# Side-chain replacements in a minibinder against TacpA

The target was the TacpA protein from Gammaproteobacteria, possibly a single domain of it.

Target sequence: MEGIYQFVQSTFSDVCNIDSEEITPTTNLFSDLGIESMDFMDVCYLIDEKYGIRIPIGEWMGRVNEGDESAADLFVLEGFVKAVSKLVEGEVA

Starting binder, 93 residues: SIEKIKKQAEQNIKDTEKDYPKSQKKAEKKLEQIDKDFEKNLKEAIENDPDEIDKVIKSHAKKLSYLPELSEAQAKMAKNTIERNKKLLKLLN

A model of the two together, with the target as the first chain:
């Protein structure tokens, strides 16, 4: 999880051109960081390639859009990394 | 106040109607870029490194798979936001 967290953080930093130190565990990727959806797609692609997974972008956005409480922090960095870590471990995220 | 809530609901609809077409235009441009990169990378692989051809094709297919998924989720979010705020306005009028 620590290695995954650092990789994910640095990937958002690189794609968004923001200092990684400004991206914290409580940063909301859309409302705080302001990532564009196409850049988010690029980040997801890089993570998928790094770990041999497939982030289900549409499913995750759907859960958040429907107000699923279990997905409430899915686009907060720490929650996002936790979901990615579950996919890497072969669990359902 | 009720009037303040109505103004916010109207603004939420207006913002969504403005922002959604922008996101669709960005997705169209991203698709064009993905296709251009594919054509370039495929040509380079054919000419210089035939062992890379399969990887180039698979990478293109993977990138193409994200875009419709993201676009569908964004369309649902915009529709849901507009419907929620219109329902609120109806109840307050």

The site on TacpA was largely helical. Met38, Met41, Tyr45, Ile57 and Met61 offered nonpolar surface, accompanied by the acidic Glu36, Asp42, Asp48 and Glu49 and a basic loop residue, Arg54. The binder met this site with its first and second helices.

Every structure and every effect on binding described here was computed, not measured. A script chose the replacements and applied them to the working design, meaning the best sequence so far.

## 1. K63R + E69R

Binder Lys63 lay against target Tyr45. Binder Glu69 formed a salt bridge with target Arg54 and rested on Ile57 and Gly58, hydrogen-bonding to their backbone.

The design ranked far lower than the start and could not be placed reliably on the target. Arginine at 69 probably repelled Arg54 and could not accept the backbone hydrogen bonds, although K63R may have contributed.

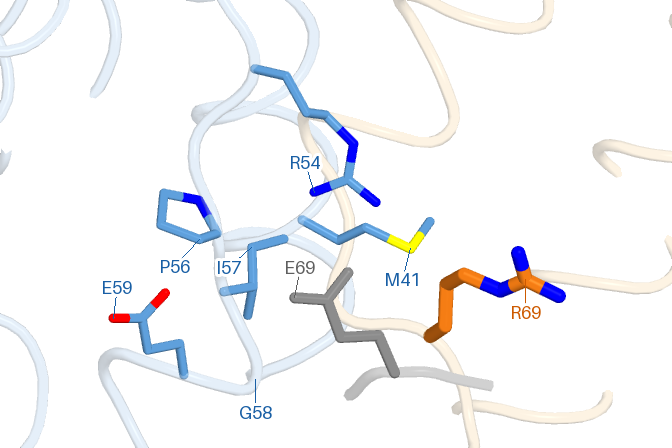
E69R overlaid on the earlier pose near target Arg54, Ile57 and Gly58, with the old side chain gray, the new one orange and target residues blue. Here and below, any dashes link polar atoms that lie close in one sampled model; the text goes by what most predictions agree on, which may be fewer bonds.

## 2. S23E + K63L

Binder Ser23, in the first helix, had no consistent partner, while Lys63, in the second, touched target Tyr45.

Computed binding went up, and this became the working design. Glu23 grazed target Ser37, and Leu63 kept the tyrosine contact. Leucine plausibly covered the aromatic ring without the cost of partly burying a charge, but neither replacement was tested alone.

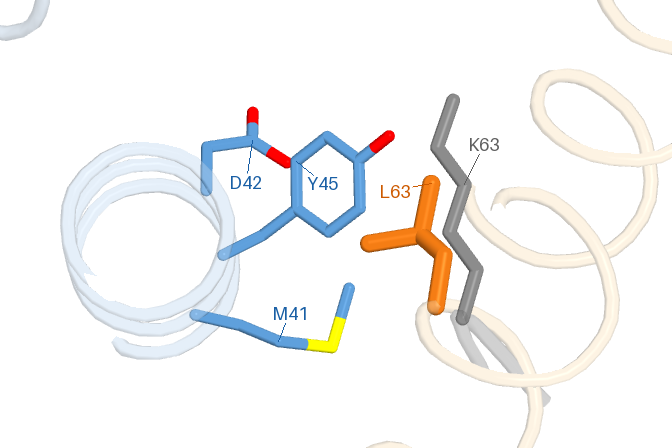
K63L beside target Met41, Asp42 and Tyr45.

## 3. K30Q + L63S

Binder Lys30 lay across target Met38 and Met41 and paired with Asp42. Binder Leu63 covered target Tyr45.

By the model, the variant was far less likely to bind than the working design. Its position on TacpA was uncertain. Glutamine lacked the charge for a salt bridge and serine offered little nonpolar surface, so either loss could have been responsible.

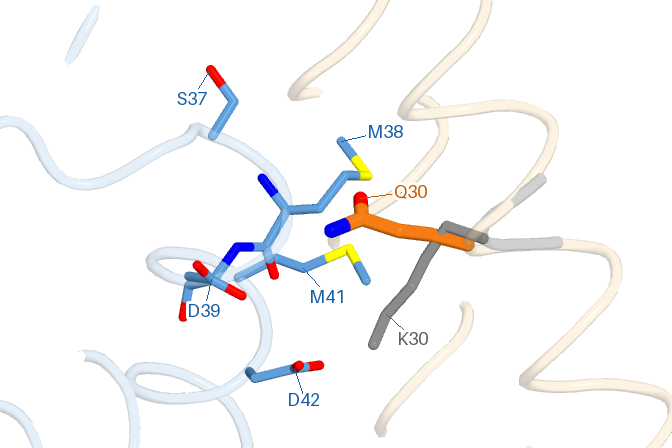
K30Q overlaid on the earlier pose near target Met38, Met41 and Asp42.

## 4. A73D + Q74L

Binder Ala73 touched target Met61, and binder Gln74 hydrogen-bonded to target Ser37.

The pair was predicted to diminish binding sharply, and no dependable complex emerged. Aspartate probably put a charge against nonpolar methionine, while the leucine side chain could not replace the hydrogen bond.

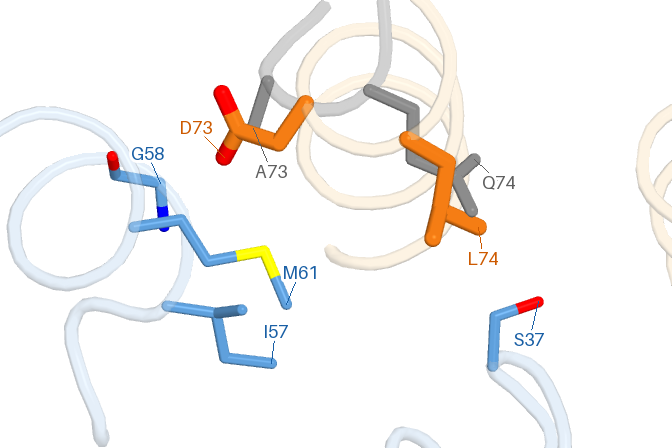
A73D + Q74L with target Ser37, Ile57, Gly58 and Met61.

## 5. A27S + E69L

Binder Ala27 only brushed target Met38, whereas binder Glu69 engaged target Arg54 and the backbone of Ile57 and Gly58.

Computed binding went down steeply, leaving the new contacts uncertain. The likelier cause was leucine, which could supply neither the charge nor the hydrogen bonds of glutamate.

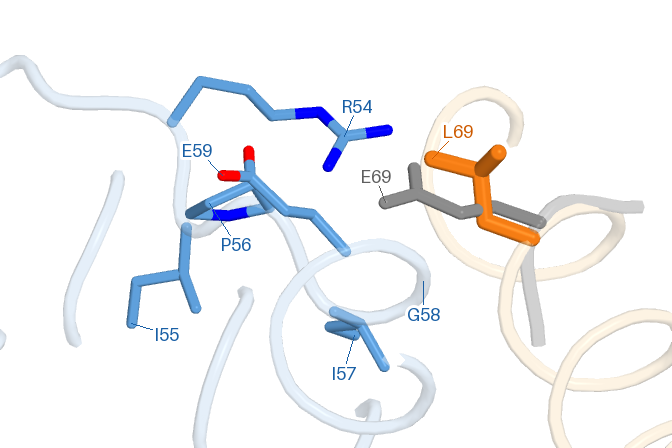
E69L overlaid on the earlier pose near target Arg54, Ile57 and Gly58.

## 6. L70F + K76L

Binder Leu70 sat against target Ser37, Met38 and Met61. Binder Lys76 made no lasting contact.

This design ranked lower. Phe70 kept Met61 but exchanged its other partners for target Phe40, Met41, Cys44 and Ile57, while binder Leu76 stayed off the interface. Among other shifts, binder Tyr66 lost target Ile57, and binder Lys62 lost target Asp48 and Ile53. The larger ring may have gained its contacts at its neighbors' expense.

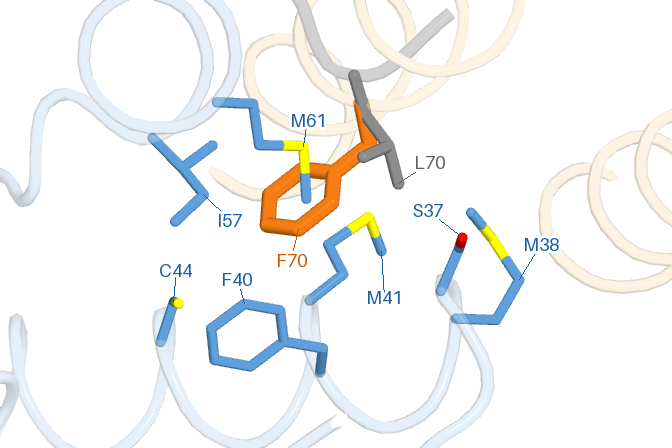
L70F among target Met38, Phe40, Met41, Cys44, Ile57 and Met61.

## 7. K62E + E69D

Binder Lys62 touched target Asp48, paired with Glu49 and hydrogen-bonded to the backbone of target Ile53. Binder Glu69 spanned target Arg54, Ile57 and Gly58.

The model judged binding far less likely and settled on no clear arrangement. Glutamate at 62 would have faced acidic residues, and aspartate at 69 may have been too short to reach its partners.

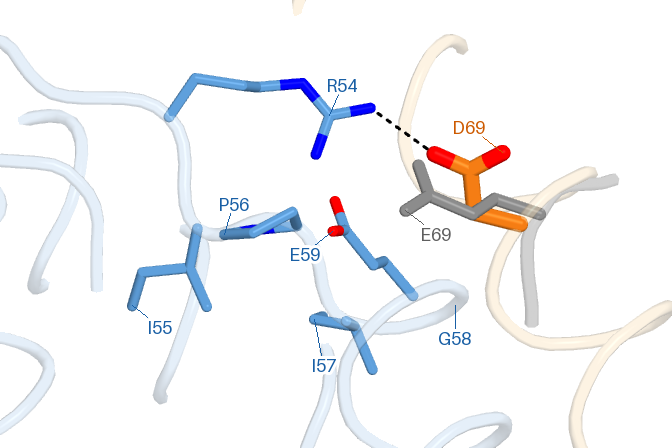
E69D with target Arg54, Ile57 and Gly58.

## 8. K62N + Y66D

Binder Lys62 faced target Asp48 and Glu49. Binder Tyr66 nestled among target Met41, Cys44, Tyr45, Arg54 and Ile57, hydrogen-bonding to Asp48 and the Ile55 backbone.

The result ranked far lower, with no trustworthy placement. Aspartate probably left the ring's space empty and brought negative charge toward Asp48. Losing the lysine may have added to the cost.

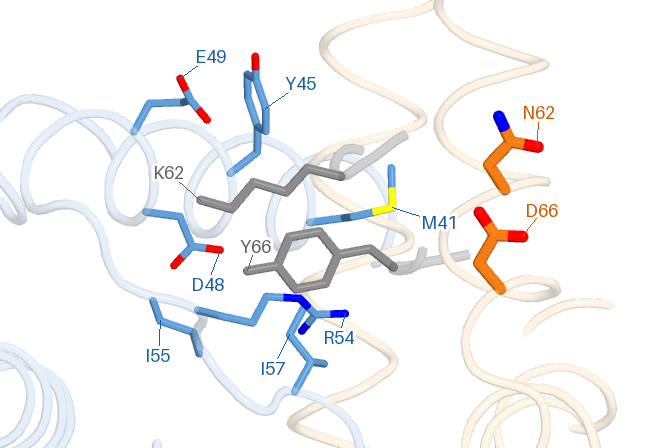
K62N + Y66D overlaid on the earlier pose near target Tyr45, Asp48, Glu49 and Ile55.

## 9. K62N + L63M

Binder Lys62 held its salt bridge to target Glu49, and binder Leu63 leaned on target Tyr45.

Computed binding was essentially unchanged, so the working design stayed. Met63 preserved the tyrosine contact, while Asn62 found no regular partner. Unless the two effects cancelled, the lysine was dispensable here, which pointed to Y66D as the main problem in design 8.

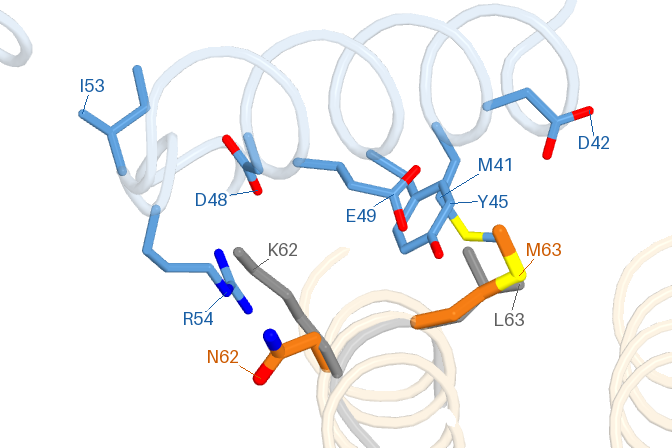
K62N + L63M beside target Tyr45, Asp48 and Glu49.

## 10. I53V + S65D

The binder's Ile53 had no stable contact with TacpA, and its Ser65 hydrogen-bonded to target Arg54.

These replacements were predicted to boost binding, and both were carried forward. Asp65 formed a salt bridge with Arg54, while Val53 remained uninvolved. A second carboxylate on the arginine plausibly outweighed some contacts lost by binder Lys62 and Glu69, though its effect was not isolated.

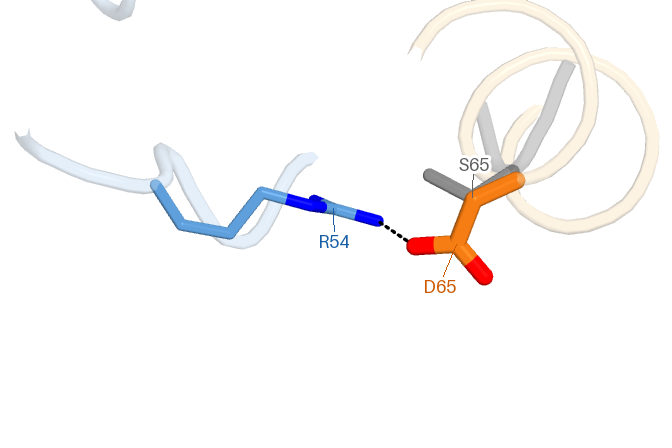
S65D beside target Arg54.

## 11. K58R + E69D

Binder Lys58 had no persistent partner. Binder Glu69 still bridged target Arg54 and the backbone of Ile57 and Gly58.

The variant ranked far lower than the working design, and its docking was unresolved. Both charges were conserved, so reach was the likely issue: as in design 7, aspartate was one methylene shorter than glutamate. An effect of K58R could not be excluded.

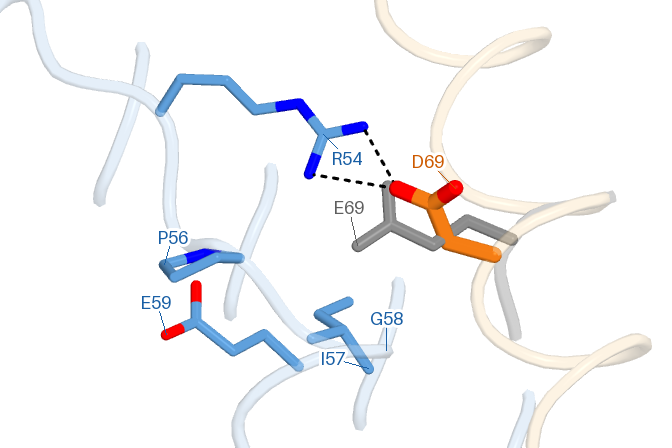
E69D near target Arg54, Pro56, Ile57 and Gly58.

## 12. K30R + Y66A

Binder Lys30 contacted target Met38, Met41 and Asp42. Binder Tyr66 combined broad packing with hydrogen bonds to target Asp48 and Ile55.

Binding became far less likely by the model, which gave no reliable geometry. Removing the ring and its hydroxyl was the simplest explanation, although the bulkier arginine at 30 may also have fitted poorly.

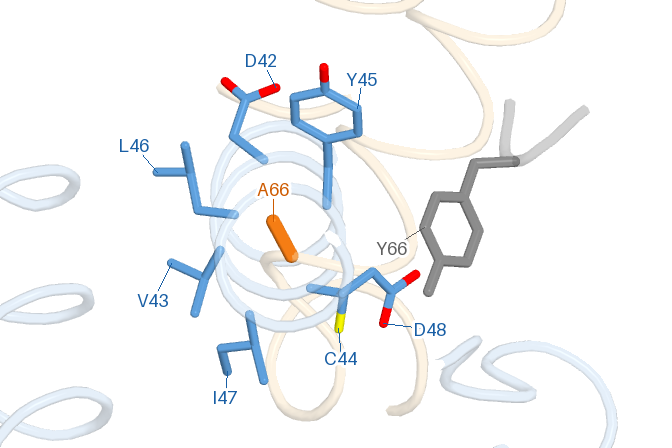
Y66A overlaid on the earlier pose near target Cys44, Tyr45 and Asp48.

## 13. I46E + P68A

Neither Ile46, in the binder's first helix, nor Pro68, in its second, consistently touched the target.

Computed binding went up greatly, making this the working design. The new residues also lacked target partners, so direct contacts did not explain the gain. Elsewhere, binder Lys62 gained packing and a salt bridge with target Asp48, binder Glu69 again rested on target Ile57, and binder Ala73 left target Met61. Removing proline may have regularized the helix between Tyr66 and Glu69, but Glu46 could also have mattered.

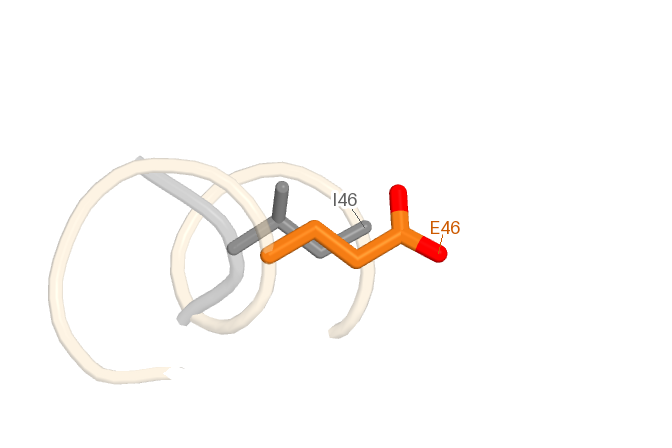
I46E, with no target residue near enough to be drawn.

## 14. A27P + K62Q

Binder Ala27 skimmed target Met38. Binder Lys62 now lay on target Tyr45 and paired with both Asp48 and Glu49.

The design ranked far lower. Pro27 still skimmed Met38, and Gln62 kept Tyr45 without the salt bridges, while binder Leu70 lost target Met41 and Ile57. Because design 9 had tolerated a neutral residue at 62, distortion of the first helix by proline seemed the likelier cause, though the lysine may have become more valuable since then.

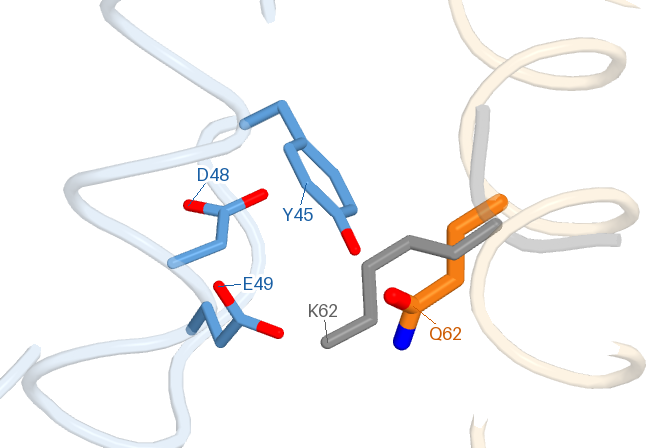
K62Q beside target Tyr45, Asp48 and Glu49.

## 15. K26W + A27W

Binder Lys26 formed a salt bridge with target Glu36, and binder Ala27 lightly touched target Met38.

The two tryptophans were predicted to diminish binding severely, and no credible complex was obtained. They removed a complementary charge and probably demanded more room than this part of the interface allowed.

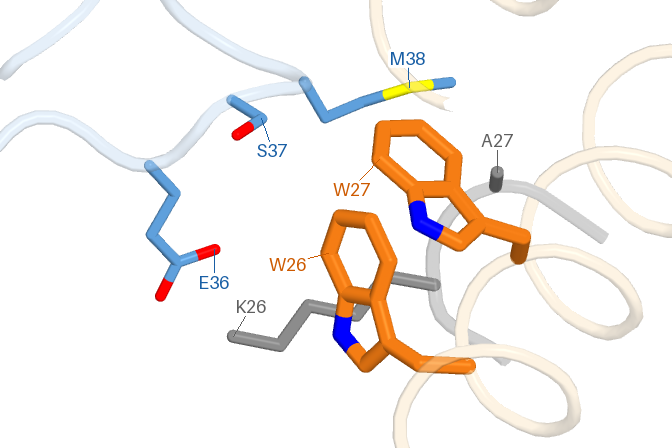
K26W + A27W with target Glu36, Ser37 and Met38.

## 16. D65A + Y66Q

Binder Asp65 paired with target Arg54. Binder Tyr66 lay among target Met41, Tyr45, Arg54 and Ile57, hydrogen-bonded to Asp48 and Ile55.

Computed binding went down. Ala65 scarcely reached Arg54, and Gln66 retained only Met41 and Tyr45. Binder Lys62 also lost target Asp48, and binder Leu70 lost target Ile57. Glutamine's partial packing may explain why the decline was milder than in the designs with aspartate or alanine at 66.

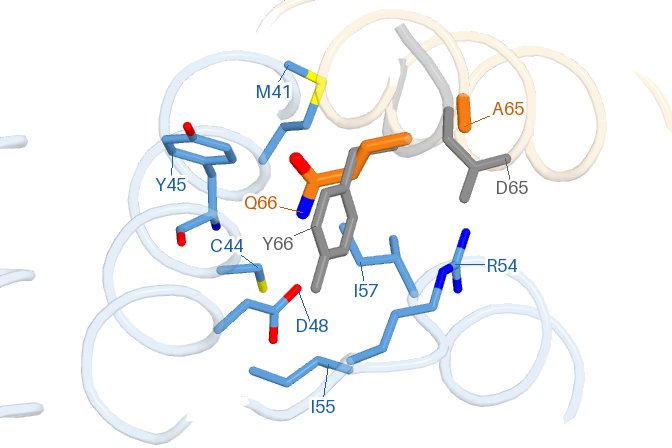
D65A + Y66Q with target Met41, Tyr45, Asp48 and Arg54.

## The resulting binder and the preferences of the site

Design 13 was the best overall and ranked far higher than the start, with a confidently predicted interface. It carried S23E + I46E + I53V + K63L + S65D + P68A.

Final sequence: SIEKIKKQAEQNIKDTEKDYPKEQKKAEKKLEQIDKDFEKNLKEAEENDPDEVDKVIKSHAKLLDYLAELSEAQAKMAKNTIERNKKLLKLLN

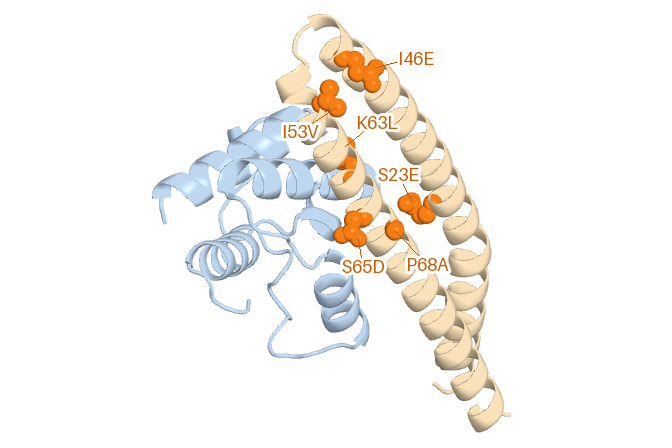
The final complex, with the target pale blue, the binder pale orange and side chains that differ from the start as orange spheres.

The predictions favored an interface built around binder Tyr66 and Glu69: an aromatic ring with a hydrogen-bonding tip, and a carboxylate long enough to join target Arg54 to the nearby backbone. A second acid at binder position 65 suited that arginine. Leucine or methionine at 63 suited target Tyr45, while binder Leu67, Leu70 and Met77 covered the target's methionines. Binder lysines at 26, 30 and 62 complemented the acidic residues, although Lys62 appeared replaceable in one setting. Binder Ser59 and Gln74 supplied hydrogen bonds.

The predictions disfavored designs that shortened, neutralized or reversed the acid at binder position 69, removed the ring at 66, added aromatic bulk at 26, 27 or 70, or placed an acid at 73. They also favored keeping proline out of helical positions 27 and 68. Since all replacements came in pairs, each single-position preference remained an inference.